Interviewer: The target is a bacterial DUF2237 domain-containing protein: MEMDESINVFGEALVGCGGDPVTGFFRDNKCNTSPQDVGSHTICIEASQQFLEFSRFKGNDLSTPRPEFNFDGIKPGDTWCLCAERWLEAYQGDRAPRVHLRKTHIKALEVVPIEILKKYALDLS

The starting design is an 89-residue minibinder: PSEEIVREVVELLEEYGDAGGGPSLASLTNLVKYLYQKKGLSAEEIVDVLLEAKDRLPKTASWYEFFEKMFGNDREKVRKLVKEVLEEL

Predicted starting complex, target first:
């Protein structure tokens, strides 16, 4: 299994998405992906309370610890490599979290147009 | 492998399919470690559980699709993955 090229939505080197909690499809704290990444864990978010509640409601519970997966749960303010379709779902429900574009893999654009992600960017200041 | 353990894994993967960010190399790795450390399964029993769980999952489940892409029905691929995970413990 090989990792896709580690580049962000701007075509630059992908920046890490955090470190606590550890995130990413490979749990390397980057939103890297591969053809086996069926969820496309490519969008680096900053979790909000509103998003986490919405996500739990839609069946993507990121708050409850799951020891079977060594997952402690995400709190508001944490960064996370979110499945691109789950971000889109949240956007359509007017509950999408803010995103870090430099930390978001270019493959996210296969699911969510860049102009939509830019509306939620934390790093376009 | 115990029918109870297989059922628990299938239920876990169906009910909490996106828990921990959904199917990923990391979540699969952690599930293997959990089965070994907390349920006391041997490497071969873990291989059996993963393949049997895949066979029971709906074909529309994200974990089914992930297992298909990772190893299909190739027992040797599953065994290699399991052994690599356990060697890092």
């Amino acid at each position: 299994m090989e990792m896709d090229e580690s580049i962000n939505v701007f075509g630059e080197a992908l920046v890490g998405c955090g470190g606590d909690p550890v995130t990413g499809f490979f749990r390397d704290n980057k939103c890297n992906t591969s053809p086996q990444d069926v969820g496309s864990h490519t969008i680096c978010i900053e979790a909000s309370q509103q998003f986490l509640e919405f996500s739990r409601f839609k069946g993507n519970d990121l708050s409850t610890p799951r020891p079977e997966f060594n997952f402690d749960g995400i709190k508001p303010g944490d960064t996370w490599c979110l499945c691109a379709e789950r971000w889109l779902e949240a956007y359509q429900g007017d509950r999408a979290p803010r995103v870090h574009l430099r930390k978001t893999h270019i493959k996210a654009l296969e699911v969510v147009p860049i102009e939509i992600l830019k509306k939620y960017a934390l790093d376009l200041s | 492998p115990s029918e109870e353990i297989v059922r628990e894994v299938v239920e876990l993967l169906e009910e909490y399919g996106d828990a921990g960010g959904g199917p990923s190399l990391a979540s699969l790795t952690n599930l293997v470690k959990y089965l070994y450390q907390k349920k006391g399964l041997s490497a071969e029993e873990i291989v059996d559980v993963l393949l049997e769980a895949k066979d029971r999952l709906p074909k529309t489940a994200s974990w089914y699709e992930f297992f298909e892409k990772m190893f299909g029905n190739d027992r040797e691929k599953v065994r290699k993955l399991v052994k690599e995970v356990l060697e890092e413990l």

How does it sit?

Designer: The binder's first two helices meet target Glu68 and Phe69. Their connecting loop and the start of helix 2 lie against target Phe25, Arg27 and His41, while helix 4 covers target Gln36 and Val38. All structures and binding changes here come from a computational model that scores predicted interfaces, not from measurement.

Interviewer: With that design as the template, the first step pairs Ser24Trp in the loop with Phe66Met in helix 4. Both old residues touch target Phe25, and binder Phe66 also meets target Gln36 and Val38.

Designer: The pair ranks far worse, with no reliable placement on the target. Tryptophan may crowd the loop, but either edit could be responsible.

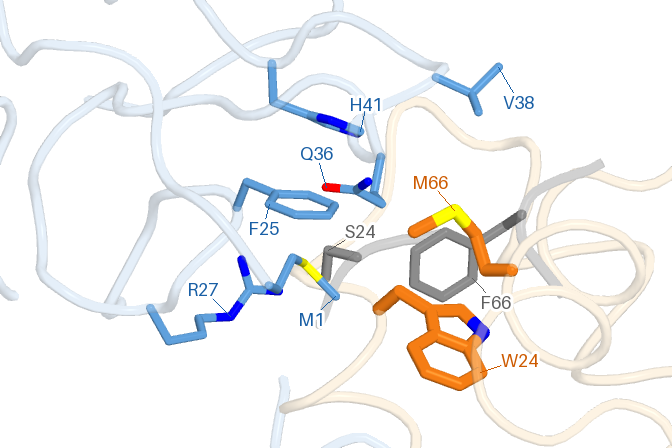
Ser24Trp and Phe66Met near target Phe25 and Val38, with old side chains gray, new ones orange and target residues blue. Only one of the repeated predictions is pictured each time, with dashes for its possible hydrogen bonds; the text follows the consensus of the predictions, so the two can differ.

Interviewer: What about Tyr34Ser, in helix 2? The tyrosine rests on target Glu68.

Designer: It is predicted to diminish binding. Serine keeps no steady contact, probably for lack of reach, and binder Leu31 loses its backbone hydrogen bond to target Glu68.

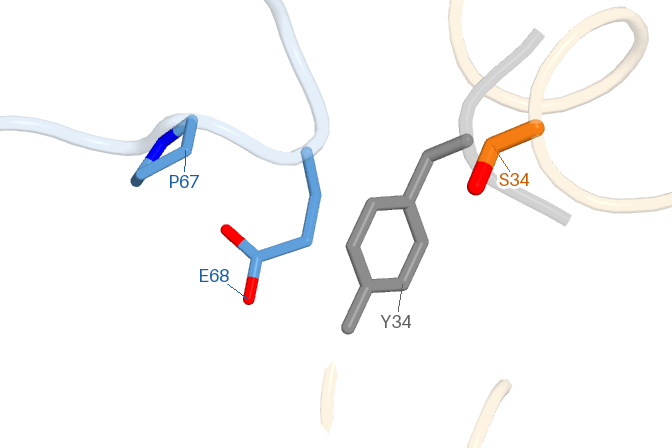
Tyr34Ser beside target Pro67 and Glu68.

Interviewer: Gly20Phe replaces a loop glycine whose backbone hydrogen-bonds to target Arg27.

Designer: It ranks about the same, so the template stays. The ring meets target Phe69 and Phe71, perhaps offsetting the lost bond.

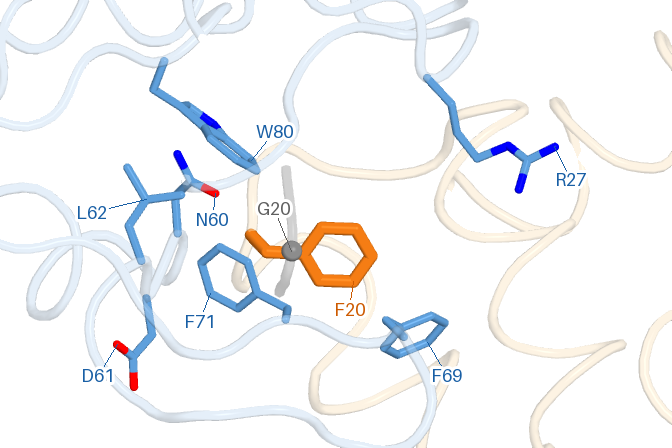
Gly20Phe among target Arg27, Phe69 and Phe71.

Interviewer: And Gly20Leu there, with Lys69Leu in helix 4, where lysine touches target Gln36 and Val38?

Designer: They are predicted to be harmless but bring no gain. Binder Leu20 bonds through its backbone to target Asn60 and nestles against target Leu62, Phe71 and Trp80. Binder Leu69 keeps only target Gln36, and binder Gly21 loses its bond to target His41, so gains and losses may cancel.

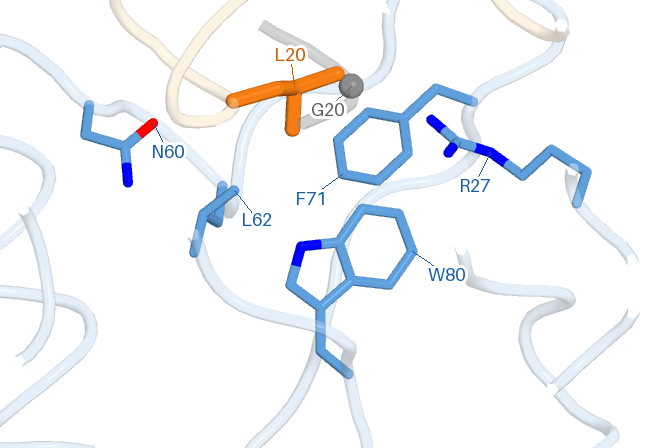
Gly20Leu near target Leu62, Phe71 and Trp80, with the old binder laid onto the new pose.

Interviewer: Leu31Arg changes a helix 2 residue that lies against target Phe69 and shares a backbone bond with target Glu68.

Designer: It is far inferior by the score, and no dependable pose emerges. A charged group probably suits that aromatic surface poorly.

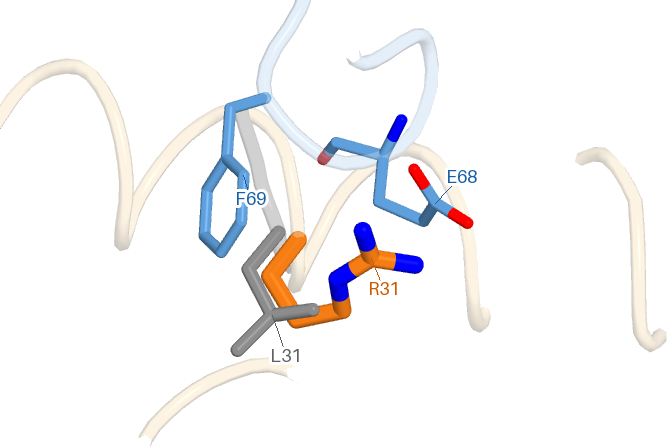
Leu31Arg near target Glu68 and Phe69, laid onto the earlier design's pose.

Interviewer: How does Leu25Gln fare? This helix 2 leucine touches target Met1, Phe25 and Phe26, with a backbone bond to that Phe25.

Designer: It ranks worse. Only the target Met1 contact survives, suggesting that a polar amide cannot replace leucine on this greasy patch.

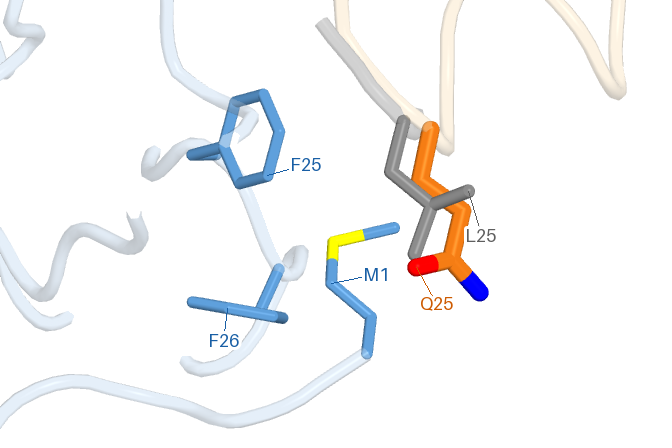
Leu25Gln beside target Met1, Phe25 and Phe26.

Interviewer: Ala19Leu in helix 1 comes with Glu65Lys in helix 4. The old residues touch target Arg66 and Val38, respectively.

Designer: The ranking hardly moves. The leucine meets target Cys83 and Arg86, while the lysine only grazes target Val38. The binder loop gains a bond to target Asn60 and loses one to target His41, possibly an even trade.

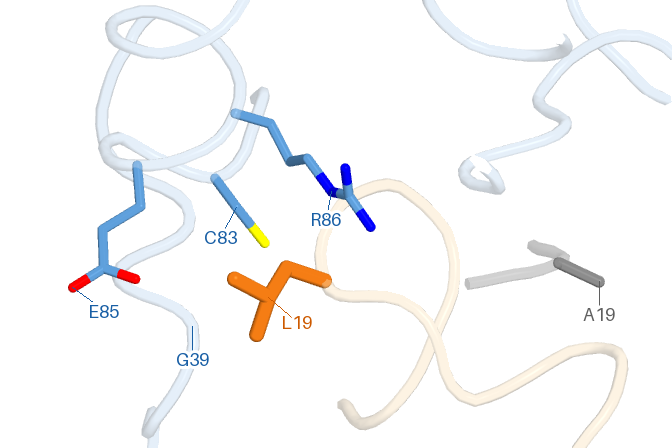
Ala19Leu near target Cys83 and Arg86, with the old binder laid onto the new pose.

Interviewer: Tyr16Arg alters a helix 1 contact with target Arg66.

Designer: It is predicted to be harmless. The arginine merely brushes target Asp61, so the tyrosine's contact seems dispensable in this template.

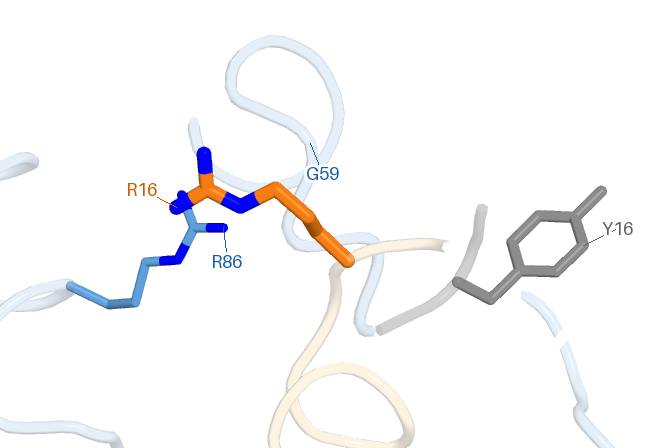
Tyr16Arg near target Gly59 and Arg86, with the old binder laid onto the new pose.

Interviewer: And Leu12Val, in the same helix, where leucine touches target Glu68 and Phe69?

Designer: It is about level by the score. Valine retains target Phe69, which may be enough.

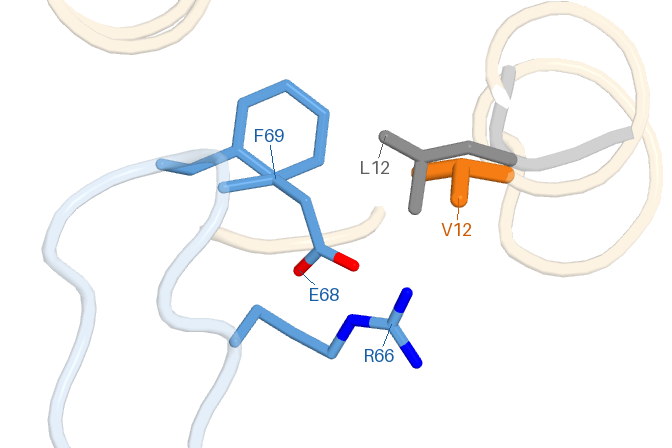
Leu12Val near target Arg66, Glu68 and Phe69.

Interviewer: This step combines Leu31Pro and Glu65Leu. The old leucine meets target Glu68 and Phe69, and the glutamate meets target Val38.

Designer: Together they are predicted to diminish binding sharply, leaving the pose uncertain. Proline lacks a backbone amide hydrogen and could distort helix 2, though its effect isn't isolated.

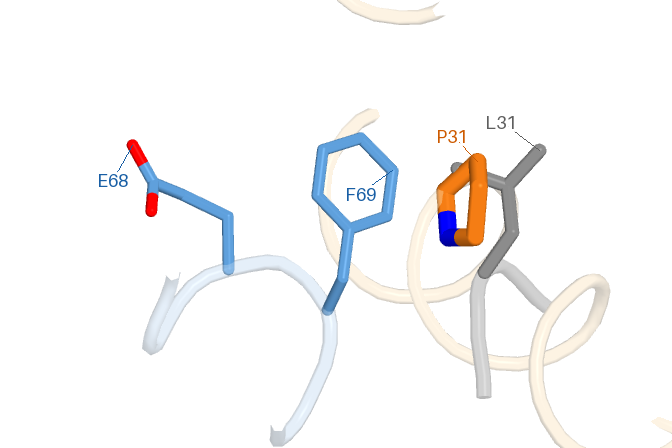
Leu31Pro beside target Glu68 and Phe69.

Interviewer: What of Asn30Arg? This helix 2 asparagine touches target Phe69 and Asn70 and hydrogen-bonds to the former's backbone.

Designer: It ranks far worse, without a trustworthy pose. Arginine is probably too long to reproduce the short amide's bond.

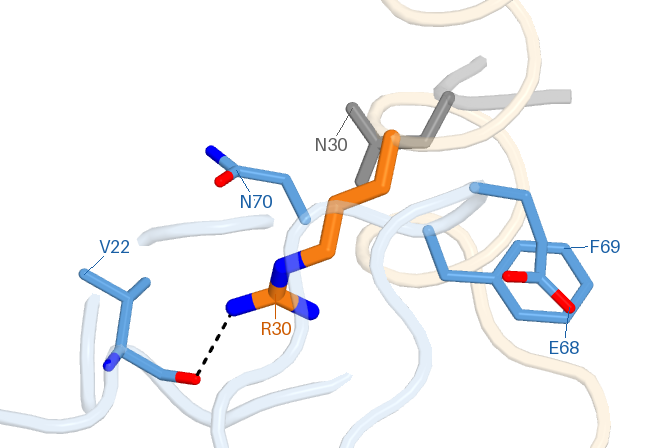
Asn30Arg near target Phe69 and Asn70.

Interviewer: Ala26Val comes with Phe66Leu. The helix 2 alanine touches target Arg27 and shares a backbone bond with target Phe25, while the phenylalanine covers target Phe25, Gln36 and Val38.

Designer: The pair is inferior by the score. Valine touches target Phe26 and Arg27 but lacks the bond, and leucine only skims target Gln36 and Val38. Binder Leu31 also loses its backbone bond. Either crowding by valine or looser packing by leucine could explain it.

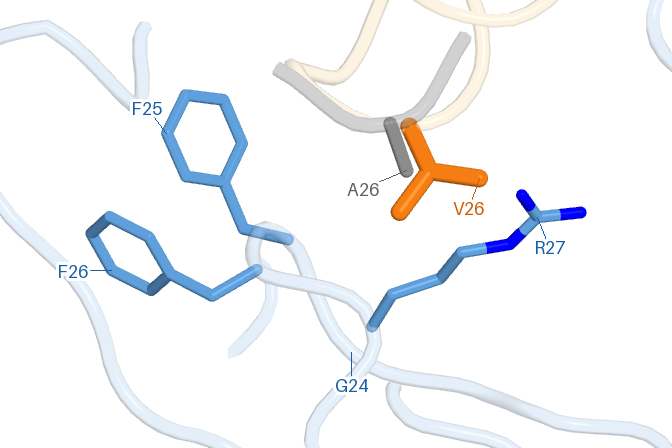
Ala26Val beside target Phe25, Phe26 and Arg27.

Interviewer: What does Leu31Val do alone, where leucine meets target Glu68 and Phe69?

Designer: It is predicted to be very harmful, and the binder has no convincing placement. Being hydrophobic apparently isn't enough, since valine is shorter and less suited to helices.

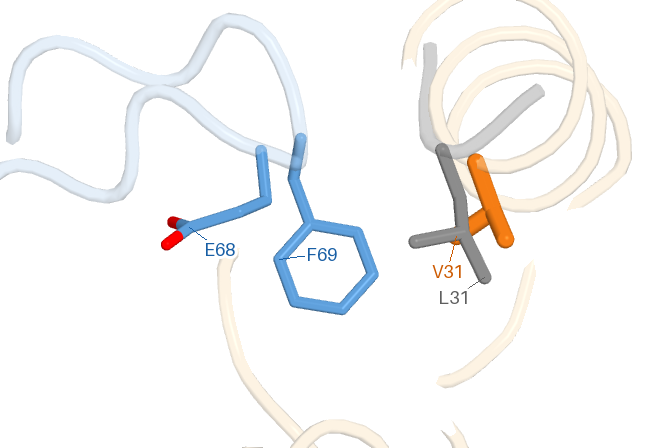
Leu31Val beside target Glu68 and Phe69.

Interviewer: Ser27Arg replaces a helix 2 serine lying against target Phe69.

Designer: It ranks far worse. Arginine still touches that ring, but binder Leu31 no longer does. The added bulk may disrupt the packing, outweighing a new hydrogen bond from binder Tyr16 to target Arg66.

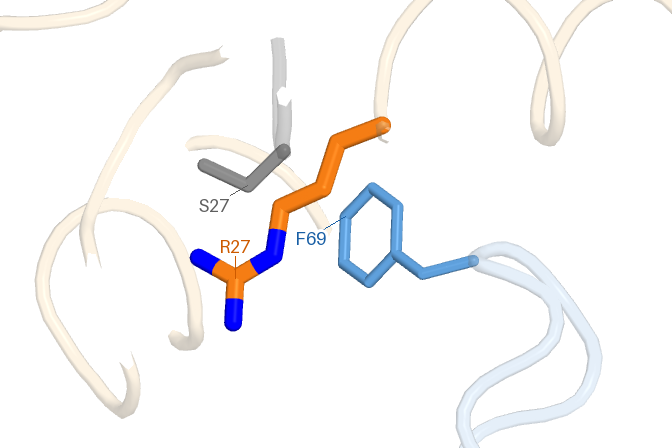
Ser27Arg beside target Phe69.

Interviewer: And Tyr34Ala, at the tyrosine resting on target Glu68?

Designer: It is far inferior by the score, with no reliable pose. Together with the serine result, that suggests a large side chain matters here.

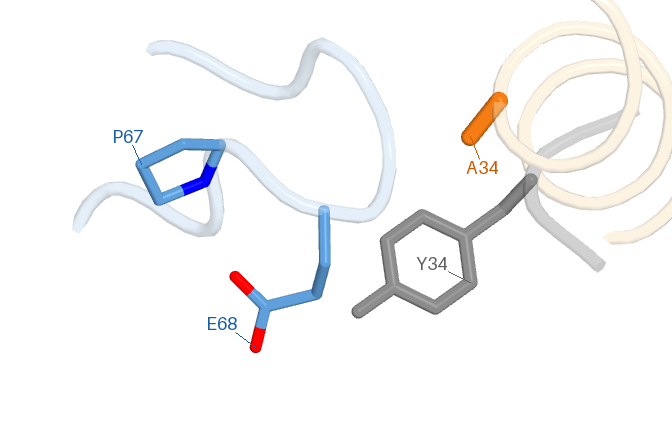
Tyr34Ala near target Pro67 and Glu68.

Interviewer: Ser24Thr changes the loop serine touching target Phe25.

Designer: It is predicted to boost binding and becomes the template. Threonine keeps target Phe25 and adds target His41, its extra methyl probably filling a small gap.

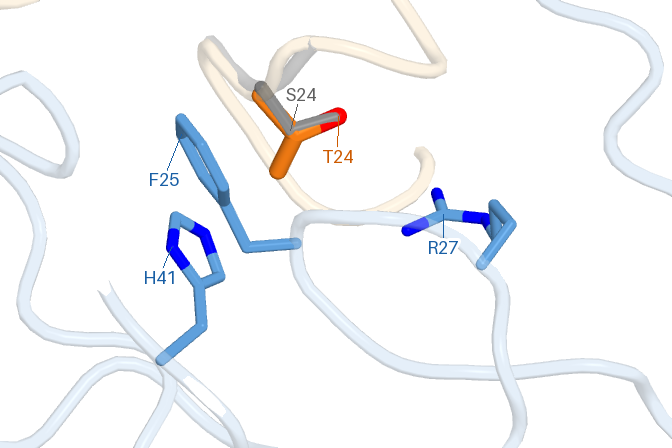
Ser24Thr among target Phe25, Arg27 and His41.

Interviewer: What about Asp18Asn with Trp63Tyr? The helix 1 aspartate touches target Asn60 and forms a salt bridge with target Arg86. The helix 4 tryptophan meets target Phe69.

Designer: They rank worse than the new template. Asparagine makes a backbone bond with target Asn60 but loses the salt bridge, and tyrosine scarcely reaches target Phe69. Either loss could matter.

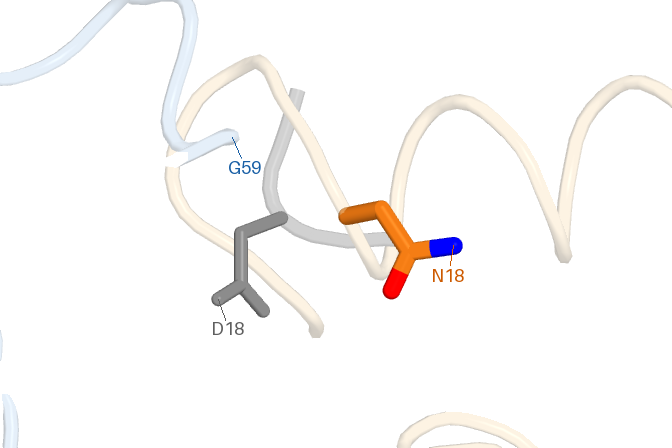
Asp18Asn near target Gly59, with the old binder laid onto the new pose.

Interviewer: Thr29Trp and Leu31Phe both sit in helix 2. The threonine has no steady target contact, while the leucine meets target Glu68 and Phe69.

Designer: The pair is superior by the score, and both join the template. Phenylalanine lies against both target residues without the old backbone bond, and binder Ala19 and Gly20 gain contacts with target Asp61. Aromatic packing may help, but the tryptophan could contribute indirectly despite making no lasting contact.

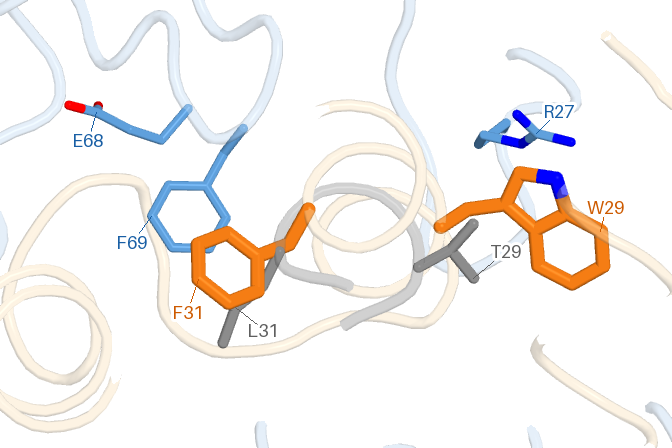
Thr29Trp and Leu31Phe with target Arg27, Glu68 and Phe69.

Interviewer: Gly21Pro replaces a loop glycine whose backbone now bonds to target His41 and Asn60.

Designer: It is predicted to be helpful and is kept. Of those bonds, proline retains the one to target His41, and it adds packing against target Leu62 and Phe71. Binder Tyr16 also reaches target Phe71, and the backbone bond with target Asp61 shifts from binder Gly20 to Ala19. Proline probably stiffens the loop while adding nonpolar contact.

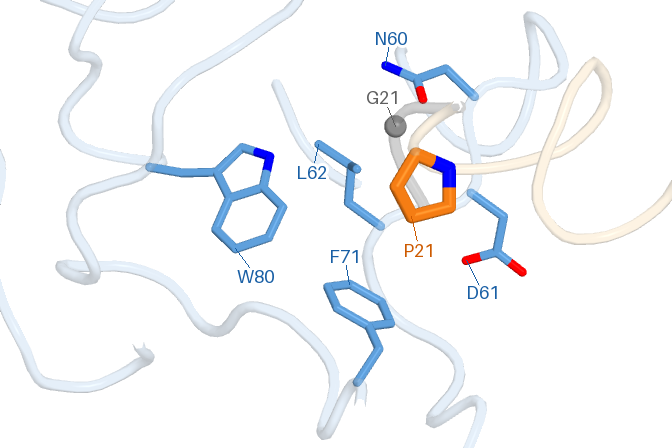
Gly21Pro near target Asp61, Leu62 and Phe71.

Interviewer: Which design is best overall?

Designer: The one carrying Gly21Pro, Ser24Thr, Thr29Trp and Leu31Phe, which ranks far better than the start and has a confidently predicted interface. Its sequence is: PSEEIVREVVELLEEYGDAGPGPTLASLWNFVKYLYQKKGLSAEEIVDVLLEAKDRLPKTASWYEFFEKMFGNDREKVRKLVKEVLEEL

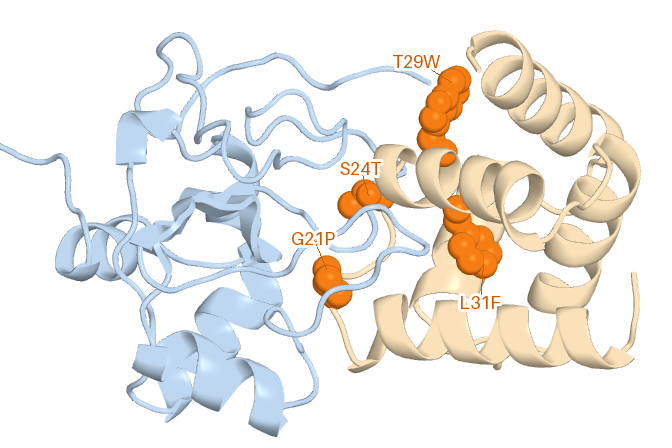
The final complex, target pale blue and binder pale orange, with side chains that differ from the start as orange spheres.

Interviewer: What does this target want from a binder?

Designer: The predictions favor close packing around two aromatic sites. Around target Phe69 and its neighbor Glu68, they favor a binder with a small Ser27, a hydrogen-bonding Asn30, a large Tyr34, and leucine or phenylalanine at 31, the latter tried only alongside Trp29. Around target Phe25, they favor hydrophobic Leu25 and compact Thr24 on the binder. Between the sites, proline suits binder position 21.

Binder positions 12, 16 and 20 tolerate the single edits tried. The predictions argue against arginine at 27, 30 or 31, valine at 31, glutamine at 25 and small residues at 34. They also support keeping binder Asp18, Ala26, Trp63 and Phe66 and avoiding tryptophan at 24 or proline at 31, though that evidence comes only from paired edits.